Mutating a nanobody against a HypC/HybG/HupF family chaperone

The target is a HypC/HybG/HupF family hydrogenase formation chaperone from a Candidatus Bathyarchaeota archaeon.

Target sequence: MCWGVPARVLKLEKFKALVDFGGGIEREVLVAVEDLKVGDYVIVHAGIAISKIDKEEALKVLEAYMDMTIQLAREDGLNEEDVKQYYRELMSEISGGINHE

Starting nanobody, numbered sequentially along the chain: EVQLVESGGGLVRAGGSLRLSCAASLRSRLFQLATYGWFRQDPGKEREFVAAIISLIDDTSYPDSVKGRFTISKDNARNAVYLQMNNLKPEDTAVYYCAVGLNLVPRGKDFNYWGQGTQVTVSS

Here is the predicted structure of the unmutated complex.
Amino acid sequence: MCWGVPARVLKLEKFKALVDFGGGIEREVLVAVEDLKVGDYVIVHAGIAISKIDKEEALKVLEAYMDMTIQLAREDGLNEEDVKQYYRELMSEISGGINHE
Amino acid sequence: EVQLVESGGGLVRAGGSLRLSCAASLRSRLFQLATYGWFRQDPGKEREFVAAIISLIDDTSYPDSVKGRFTISKDNARNAVYLQMNNLKPEDTAVYYCAVGLNLVPRGKDFNYWGQGTQVTVSS
């Protein structure tokens, strides 16, 4: 299973990009995909943008992470609602519903 | 229920080093997804952020007061988190707490589970 994390490209240089993982977490990553543009969504693995994806694909990946984390939390008897709330907020940011104030 | 057990605290002279450990009672897959942090607190003061490791993006974060001296790490096989503290100063004296959050990106309140703490005392 690939442990890639969705992010949105904020700034782009020849071989590097500044990406936003959500919640204000911005990081510089290496670029290993062609034709990347500001505003595109990528999958980041080990500090490298390895795949370009669209918004719908990014949301599906986050939902899969949410579902897996909830299942694992349930198995360990942990609070599922905190996980759900966090992912709802993150997915809302990607959908463009959260303002940056 | 998550149990976090800190160890490795103690008395050390200024300029010395300590390595704190935090054993987590999480299953291996959940441990790999979680975000871990170290915090410290003097009596009567607010808890201060010291270090975090965000597993999913393989990223670490430190405030300026410890940057370059402290290193957070984790061992997925042992479900353990570490804080290497070098060049210790008297102002590093505090109770150190391990914390874990199940969220991808921590915001101030996002750490859900906390250990009981281990005392670090740095003498002049």

All structures here, and all verdicts on whether binding rises, falls or holds, are computed rather than measured.

Problem: The binder's N103, in CDR3, rests against target Y86. Would N103V be predicted to make the binder better?

Solution: Probably, yes, and this variant becomes the current lead. Valine keeps the Y86 contact, and binder L104 gains one with target Y65. A small nonpolar side chain likely suits the aromatic ring better than an amide does.

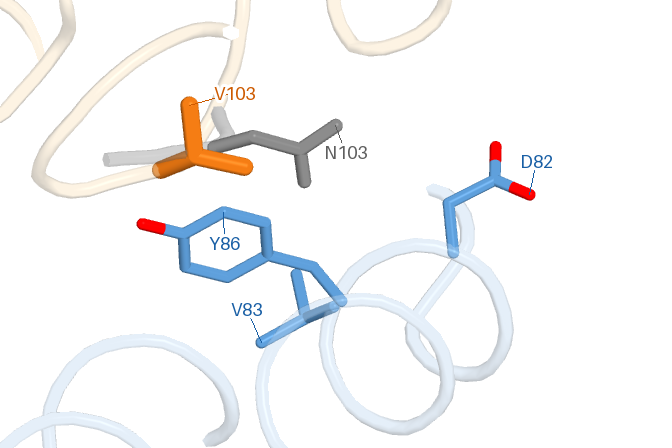
N103V beside target D82, V83 and Y86, with the old side chain gray, the new one orange and target residues blue. Only one of the repeated predictions is pictured each time, with dashes for its possible hydrogen bonds; the text counts only contacts that most of the models share.

Problem: Binder Y113, in CDR3, touches target L78 and hydrogen-bonds to the backbone of N79. Does Y113S render the binder less effective in the model?

Solution: Yes, less effective, so the lead stands. Serine only grazes L78 and loses the hydrogen bond, probably because it is too short.

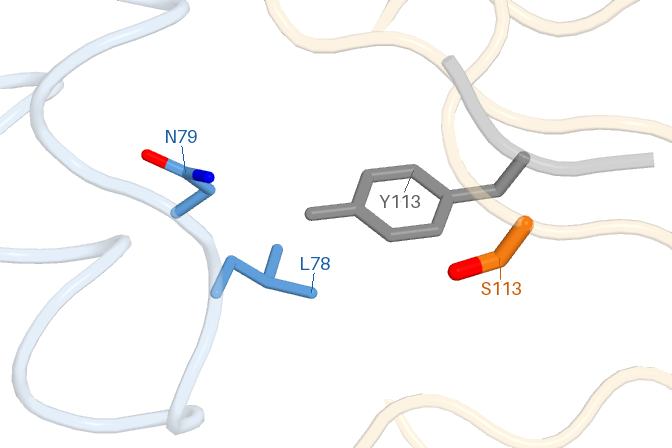
Y113S with target L78 and N79.

Problem: In CDR3, binder L104 touches target Y65 and Y87. Binder V105 touches target F21 and I25 and makes a backbone hydrogen bond to Y86, while binder N112 brushes target D82. What would you expect L104P+V105S+N112A to do to binding strength, if anything?

Solution: Probably strengthen it, and all three mutations enter the lead. Proline meets target V5 and Y87, serine hydrogen-bonds to the F21 backbone and touches L90, and alanine lies against Y86. Proline may also stiffen the loop, but the credit cannot be divided here.

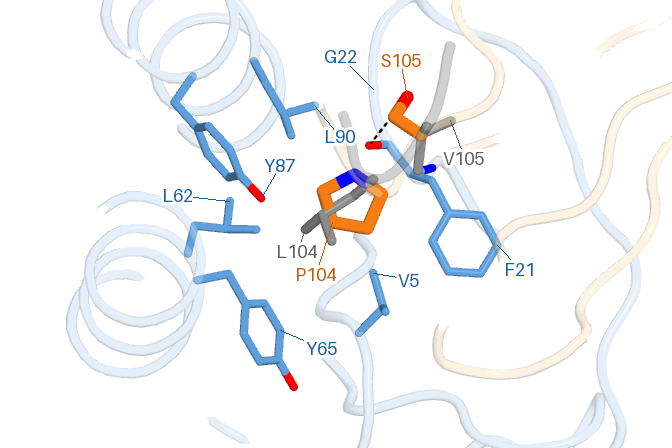
L104P and V105S among target V5, F21, Y65, Y87 and L90.

Problem: Binder P106, in CDR3, touches target I25. How does P106Y look for predicted binding?

Solution: Promising: binding improves in the model, and the lead takes the mutation. Tyrosine keeps I25 and also reaches target F21 and R27. Its broad ring likely covers surface that proline left exposed.

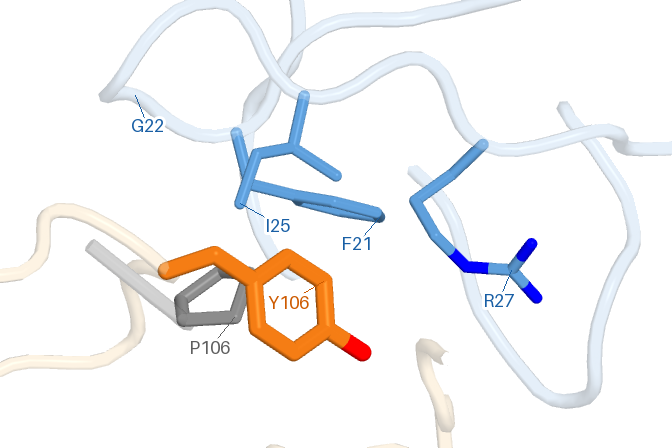
P106Y with target F21, G22, I25 and R27.

Problem: Binder V103 now sits against target Y86 and Y87. Is V103Y expected to increase affinity?

Solution: No; a large decrease is expected, and valine stays. Tyrosine contacts target D82, V83 and Y86 but loses Y87, and the binder changes position. The ring seems too bulky for the space valine occupies.

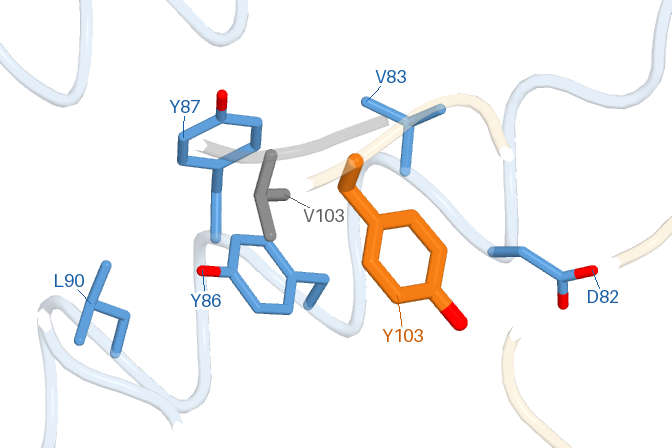
V103Y near target D82, V83, Y86 and Y87.

Problem: Binder P104 nestles against target V5 and Y87. Would P104T be predicted to make the binder better?

Solution: Probably not; it looks far worse and is dropped. Threonine hydrogen-bonds to target Y86 but gives up both of proline's contacts as the binder moves. The new polar bonds apparently cannot replace proline's nonpolar fit and rigidity.

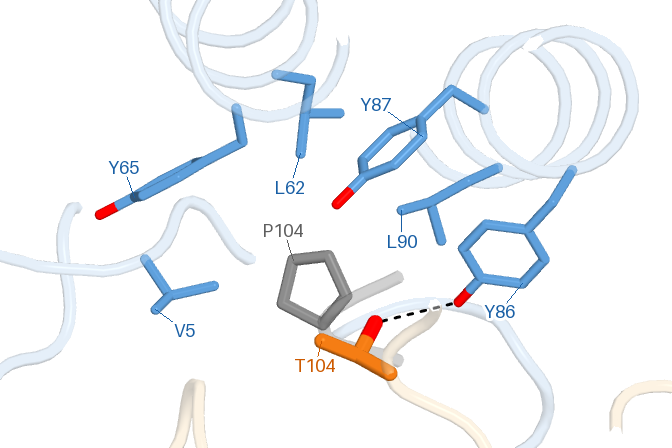
P104T with target V5, Y65, Y86 and Y87.

Problem: Binder L30, in CDR1, leans on target L72. Does L30I render the binder less effective in the model?

Solution: No; about equally effective, so the lead keeps leucine. Isoleucine preserves the L72 contact despite a shift in the binder's placement. Either greasy side chain seems adequate on this helix.

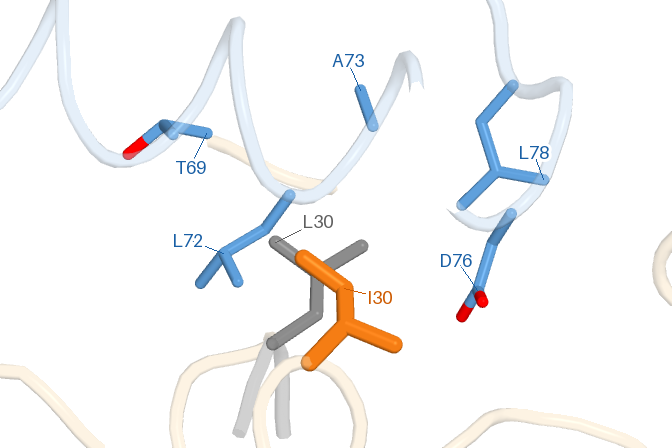
L30I beside target L72, A73, D76 and L78.

Problem: Binder S105, in CDR3, touches target L90. What would you expect S105Y to do to binding strength, if anything?

Solution: Probably weaken it greatly, and serine stays. Tyrosine reaches target V5, P6, F21, L62 and L90 and hydrogen-bonds to the P6 backbone, while binder I54 and D59 lose target F21. Its own contacts do not explain the drop, though such a large ring may crowd the interface.

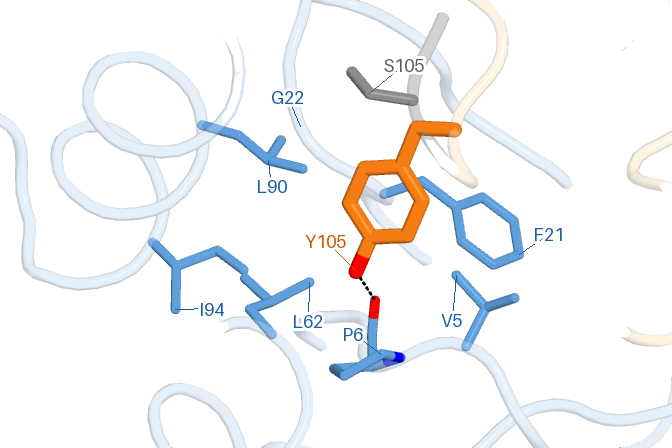
S105Y among target V5, P6, F21, L62 and L90.

Problem: Binder L102, in CDR3, only skims target T69, L78, V83 and Y87. How does L102R look for predicted binding?

Solution: Poor; modelled binding deteriorates, and the lead is unchanged. Arginine presses against L78 and V83, and the binder settles differently. With no salt bridge formed, its charge is probably a burden among these nonpolar neighbors.

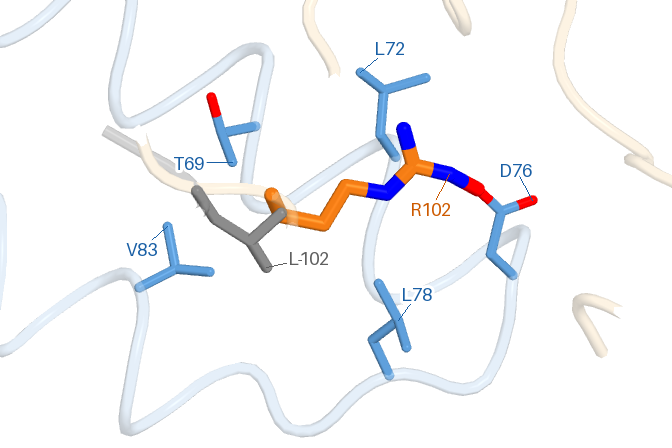
L102R with target T69, L78 and V83.

Problem: Binder L30 touches target L72, and binder L56, in CDR2, touches target W3, V5 and Y65. Binder R107, in CDR3, lies along target G22 and G23 and forms salt bridges with E89 and E93. Is L30G+L56D+R107Q expected to increase affinity?

Solution: No; a large decrease is expected, and none is kept. In the altered complex, glycine and aspartate hardly reach the target and glutamine holds no stable contact. Lost nonpolar packing and lost salt bridges could both contribute.

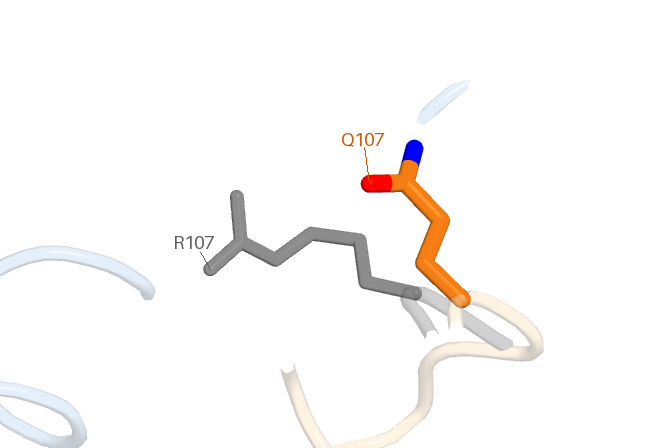
R107Q, with the old binder laid onto the new pose and no target residue near enough to draw.

Problem: Binder D110, in CDR3, touches target Y86 and sits near the like charge of target E89. Would D110F be predicted to make the binder better?

Solution: Probably not; it looks worse, so aspartate remains. Phenylalanine contacts both Y86 and E89 and removes the apparent repulsion, so the local contacts do not explain the result. Aspartate may help shape the loop.

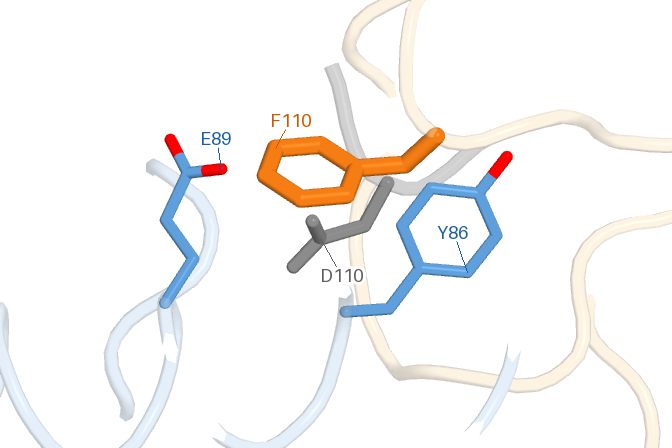
D110F beside target Y86 and E89.

Problem: Binder L102 still lies loosely by target T69, L78, V83 and Y87. Does L102H render the binder less effective in the model?

Solution: Yes, much less effective, and leucine stays. Like arginine, histidine meets L78 and V83 while the binder is displaced. Both results suggest that this spot prefers a nonpolar residue, even one making light contact.

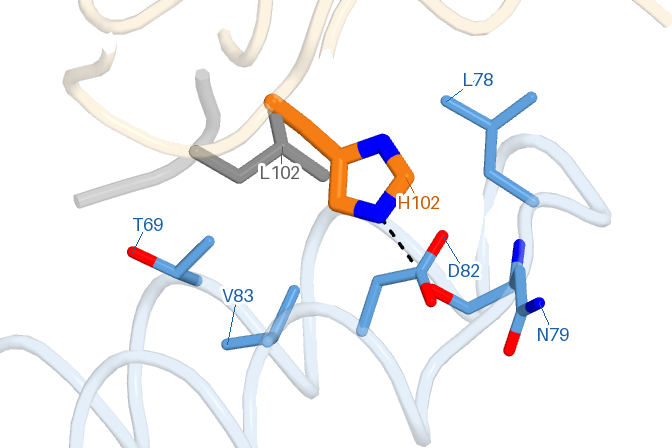
L102H with target T69, L78, D82 and V83.

Problem: Binder V103 contacts target Y86 and Y87. What would you expect V103I to do to binding strength, if anything?

Solution: Probably weaken it, so the lead keeps valine. Isoleucine holds Y86 but loses Y87. Taken with the tyrosine result, this suggests a tight fit where even one extra carbon is unwelcome.

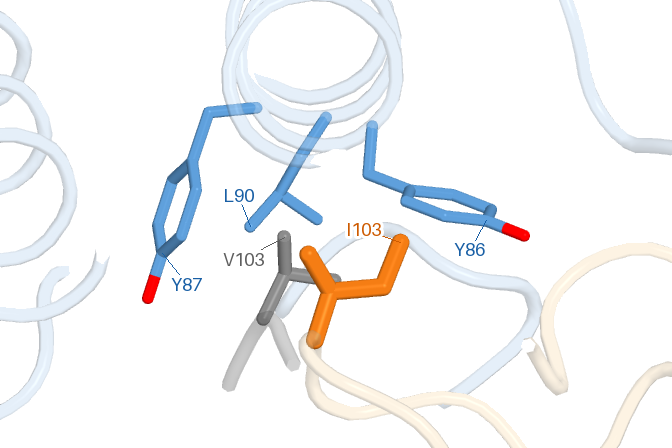
V103I with target Y86, Y87 and L90.

Problem: Binder L102 grazes target T69, L78, V83 and Y87, binder V103 touches target Y86 and Y87, and binder Y106 covers target F21, I25 and R27. How does L102A+V103T+Y106S look for predicted binding?

Solution: Very poor; modelled binding deteriorates sharply, and the variant is set aside. The binder repositions, with alanine on target L78, threonine on D82, V83 and Y86, and serine making no lasting contact. Losing the ring at 106 plausibly matters, given its earlier benefit, but the other mutations may share the blame.

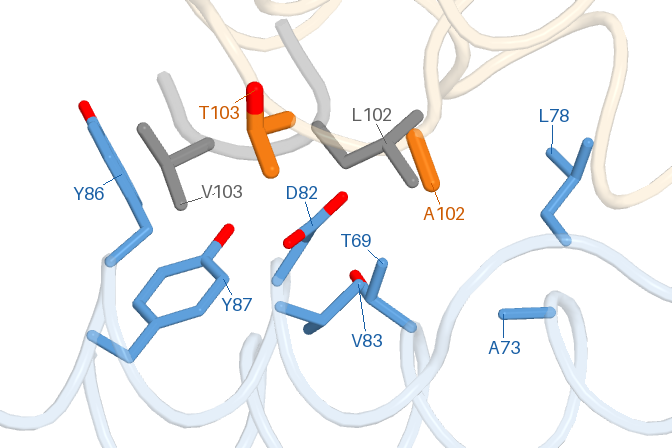
L102A and V103T near target L78, D82, V83, Y86 and Y87.

Problem: Binder L33, in CDR1, touches target M68, and binder I57, in CDR2, fits against target G4, V5, F21, V44 and H45. Binder D110 touches target Y86, close to E89. Is L33W+I57Q+D110E expected to increase affinity?

Solution: No; a large decrease is expected, and the lead stands. Tryptophan spreads over target W3, Y65, M68, T69 and L72, while glutamate scarcely reaches Y86. Glutamine trades isoleucine's packing for hydrogen bonds to target H45 and the W3 backbone. That may be a costly trade in a largely nonpolar site, though no variant tests it alone.

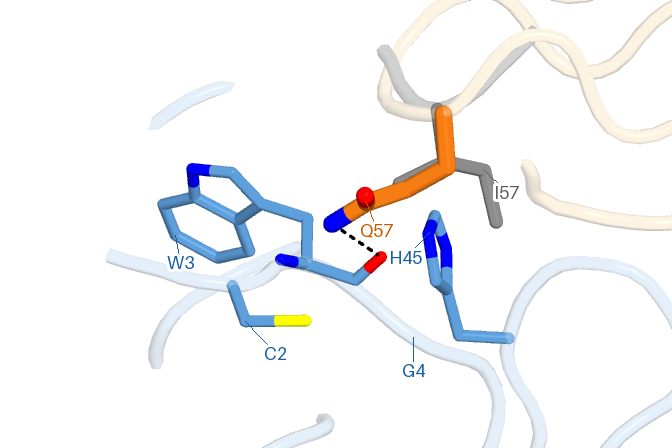
I57Q near target C2, W3, G4 and H45, with the old binder laid onto the new pose.

Problem: Binder R29, in CDR1, rests on target L72. Would R29F be predicted to make the binder better?

Solution: Probably not; it looks about the same, and arginine stays. Phenylalanine adds target M1, W3 and M68, but the binder shifts, and its I54 and I57 lose contacts with target F21, G4 and V44. Gains and losses may cancel. Several weaker variants lose these same contacts, so that loss alone is unlikely to explain their results.

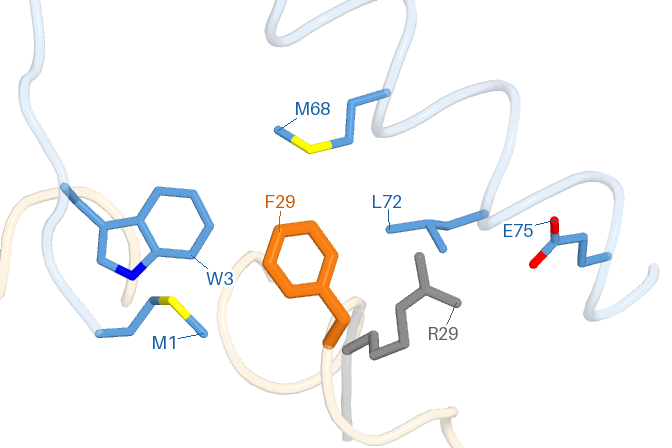
R29F with target M1, W3, M68 and L72.

Problem: Binder S105 lies against target L90. Does S105V, which restores the starting residue, render the binder less effective in the model?

Solution: Yes, far less effective, and serine is retained. Valine only brushes target F21, G22, I25 and Y86, the binder moves, and its Y106 loses F21 and I25. As tyrosine also fares badly, this version of the loop seems to need a very small residue at 105.

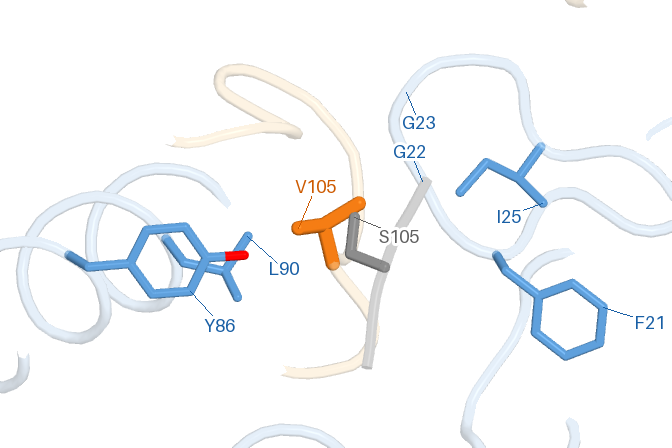
S105V among target F21, G22, I25, Y86 and L90.

Problem: Binder S55, in CDR2, has no consistent contact with the target. What would you expect S55N to do to binding strength, if anything?

Solution: Probably strengthen it, and this variant becomes the current lead. Asparagine makes no consistent contact either, so the contacts offer no explanation. It might steady the loop carrying binder L56 and I57.

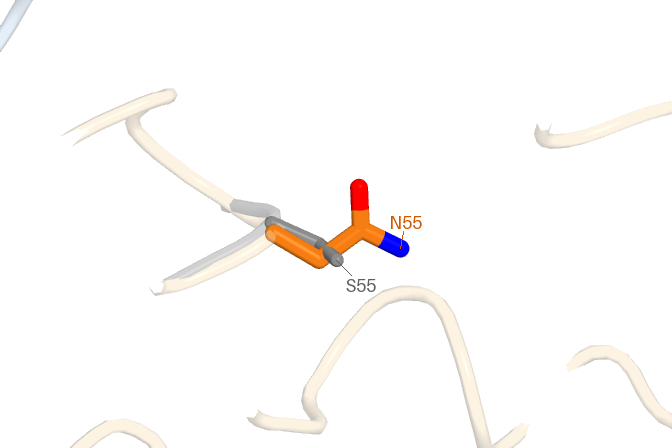
S55N, with no target residue near enough to draw.

Problem: Binder S28, in CDR1, hydrogen-bonds to target D76, and binder V103 touches target Y86, Y87 and L90. Binder R107 contacts target G22, G23 and L90 and pairs with the charges of E89 and E93. How does S28K+V103Y+R107Y look for predicted binding?

Solution: Very poor; modelled binding falls steeply, and none is carried forward. The binder is displaced, its K28 finds no stable partner, and its Y107 merely grazes target G23. Binder Y103 again meets target D82, V83 and Y86. V103Y was damaging alone, and the lost hydrogen bond and salt bridges may add to the cost.

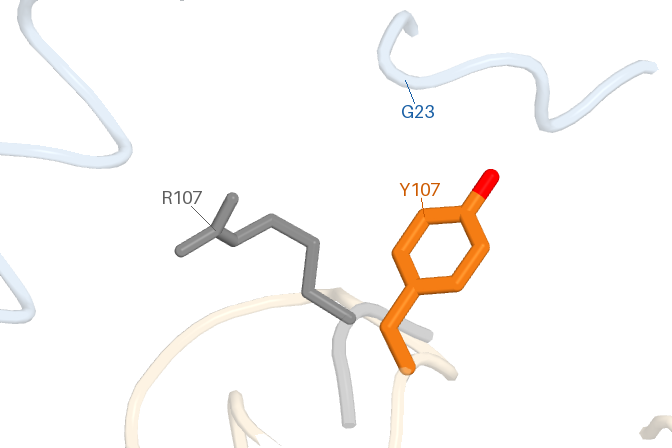
R107Y near target G23, with the old binder laid onto the new pose.

The best design overall carries S55N+N103V+L104P+V105S+P106Y+N112A. It is predicted to bind far better than the starting nanobody, with a confidently modelled interface.

Final sequence: EVQLVESGGGLVRAGGSLRLSCAASLRSRLFQLATYGWFRQDPGKEREFVAAIINLIDDTSYPDSVKGRFTISKDNARNAVYLQMNNLKPEDTAVYYCAVGLVPSYRGKDFAYWGQGTQVTVSS

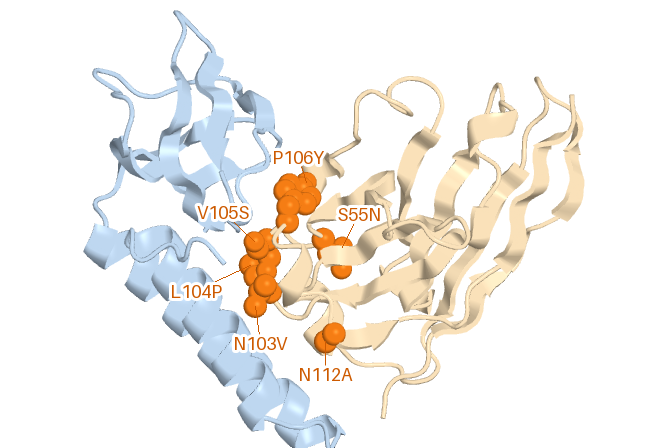
The whole final complex, with the target pale blue, the binder pale orange and the side chains that differ from the start as orange spheres.

Against this target, the predictions favor a compact CDR3 fitted to target V5, F21, Y86, Y87 and L90. That means valine at binder position 103, proline at 104 and a small serine at 105, followed by tyrosine at 106 to cover target F21, I25 and R27. They also favor leucine at binder 102, aspartate at 110, tyrosine at 113 and, for unclear reasons, asparagine at 55.

Nonpolar binder L56 and I57 cover the patch around target W3, V5 and F21, and binder R107 pairs with target E89 and E93. These appear worth keeping, although they were only mutated in combinations. Binder positions 29 and 30, beside target L72, tolerate the single swaps tried.

The predictions argue against extra bulk at binder 103 or 105, polar or charged residues at 102, and trading proline's fit at 104 for hydrogen bonds. A side chain that touches more of the target does not necessarily improve predicted binding.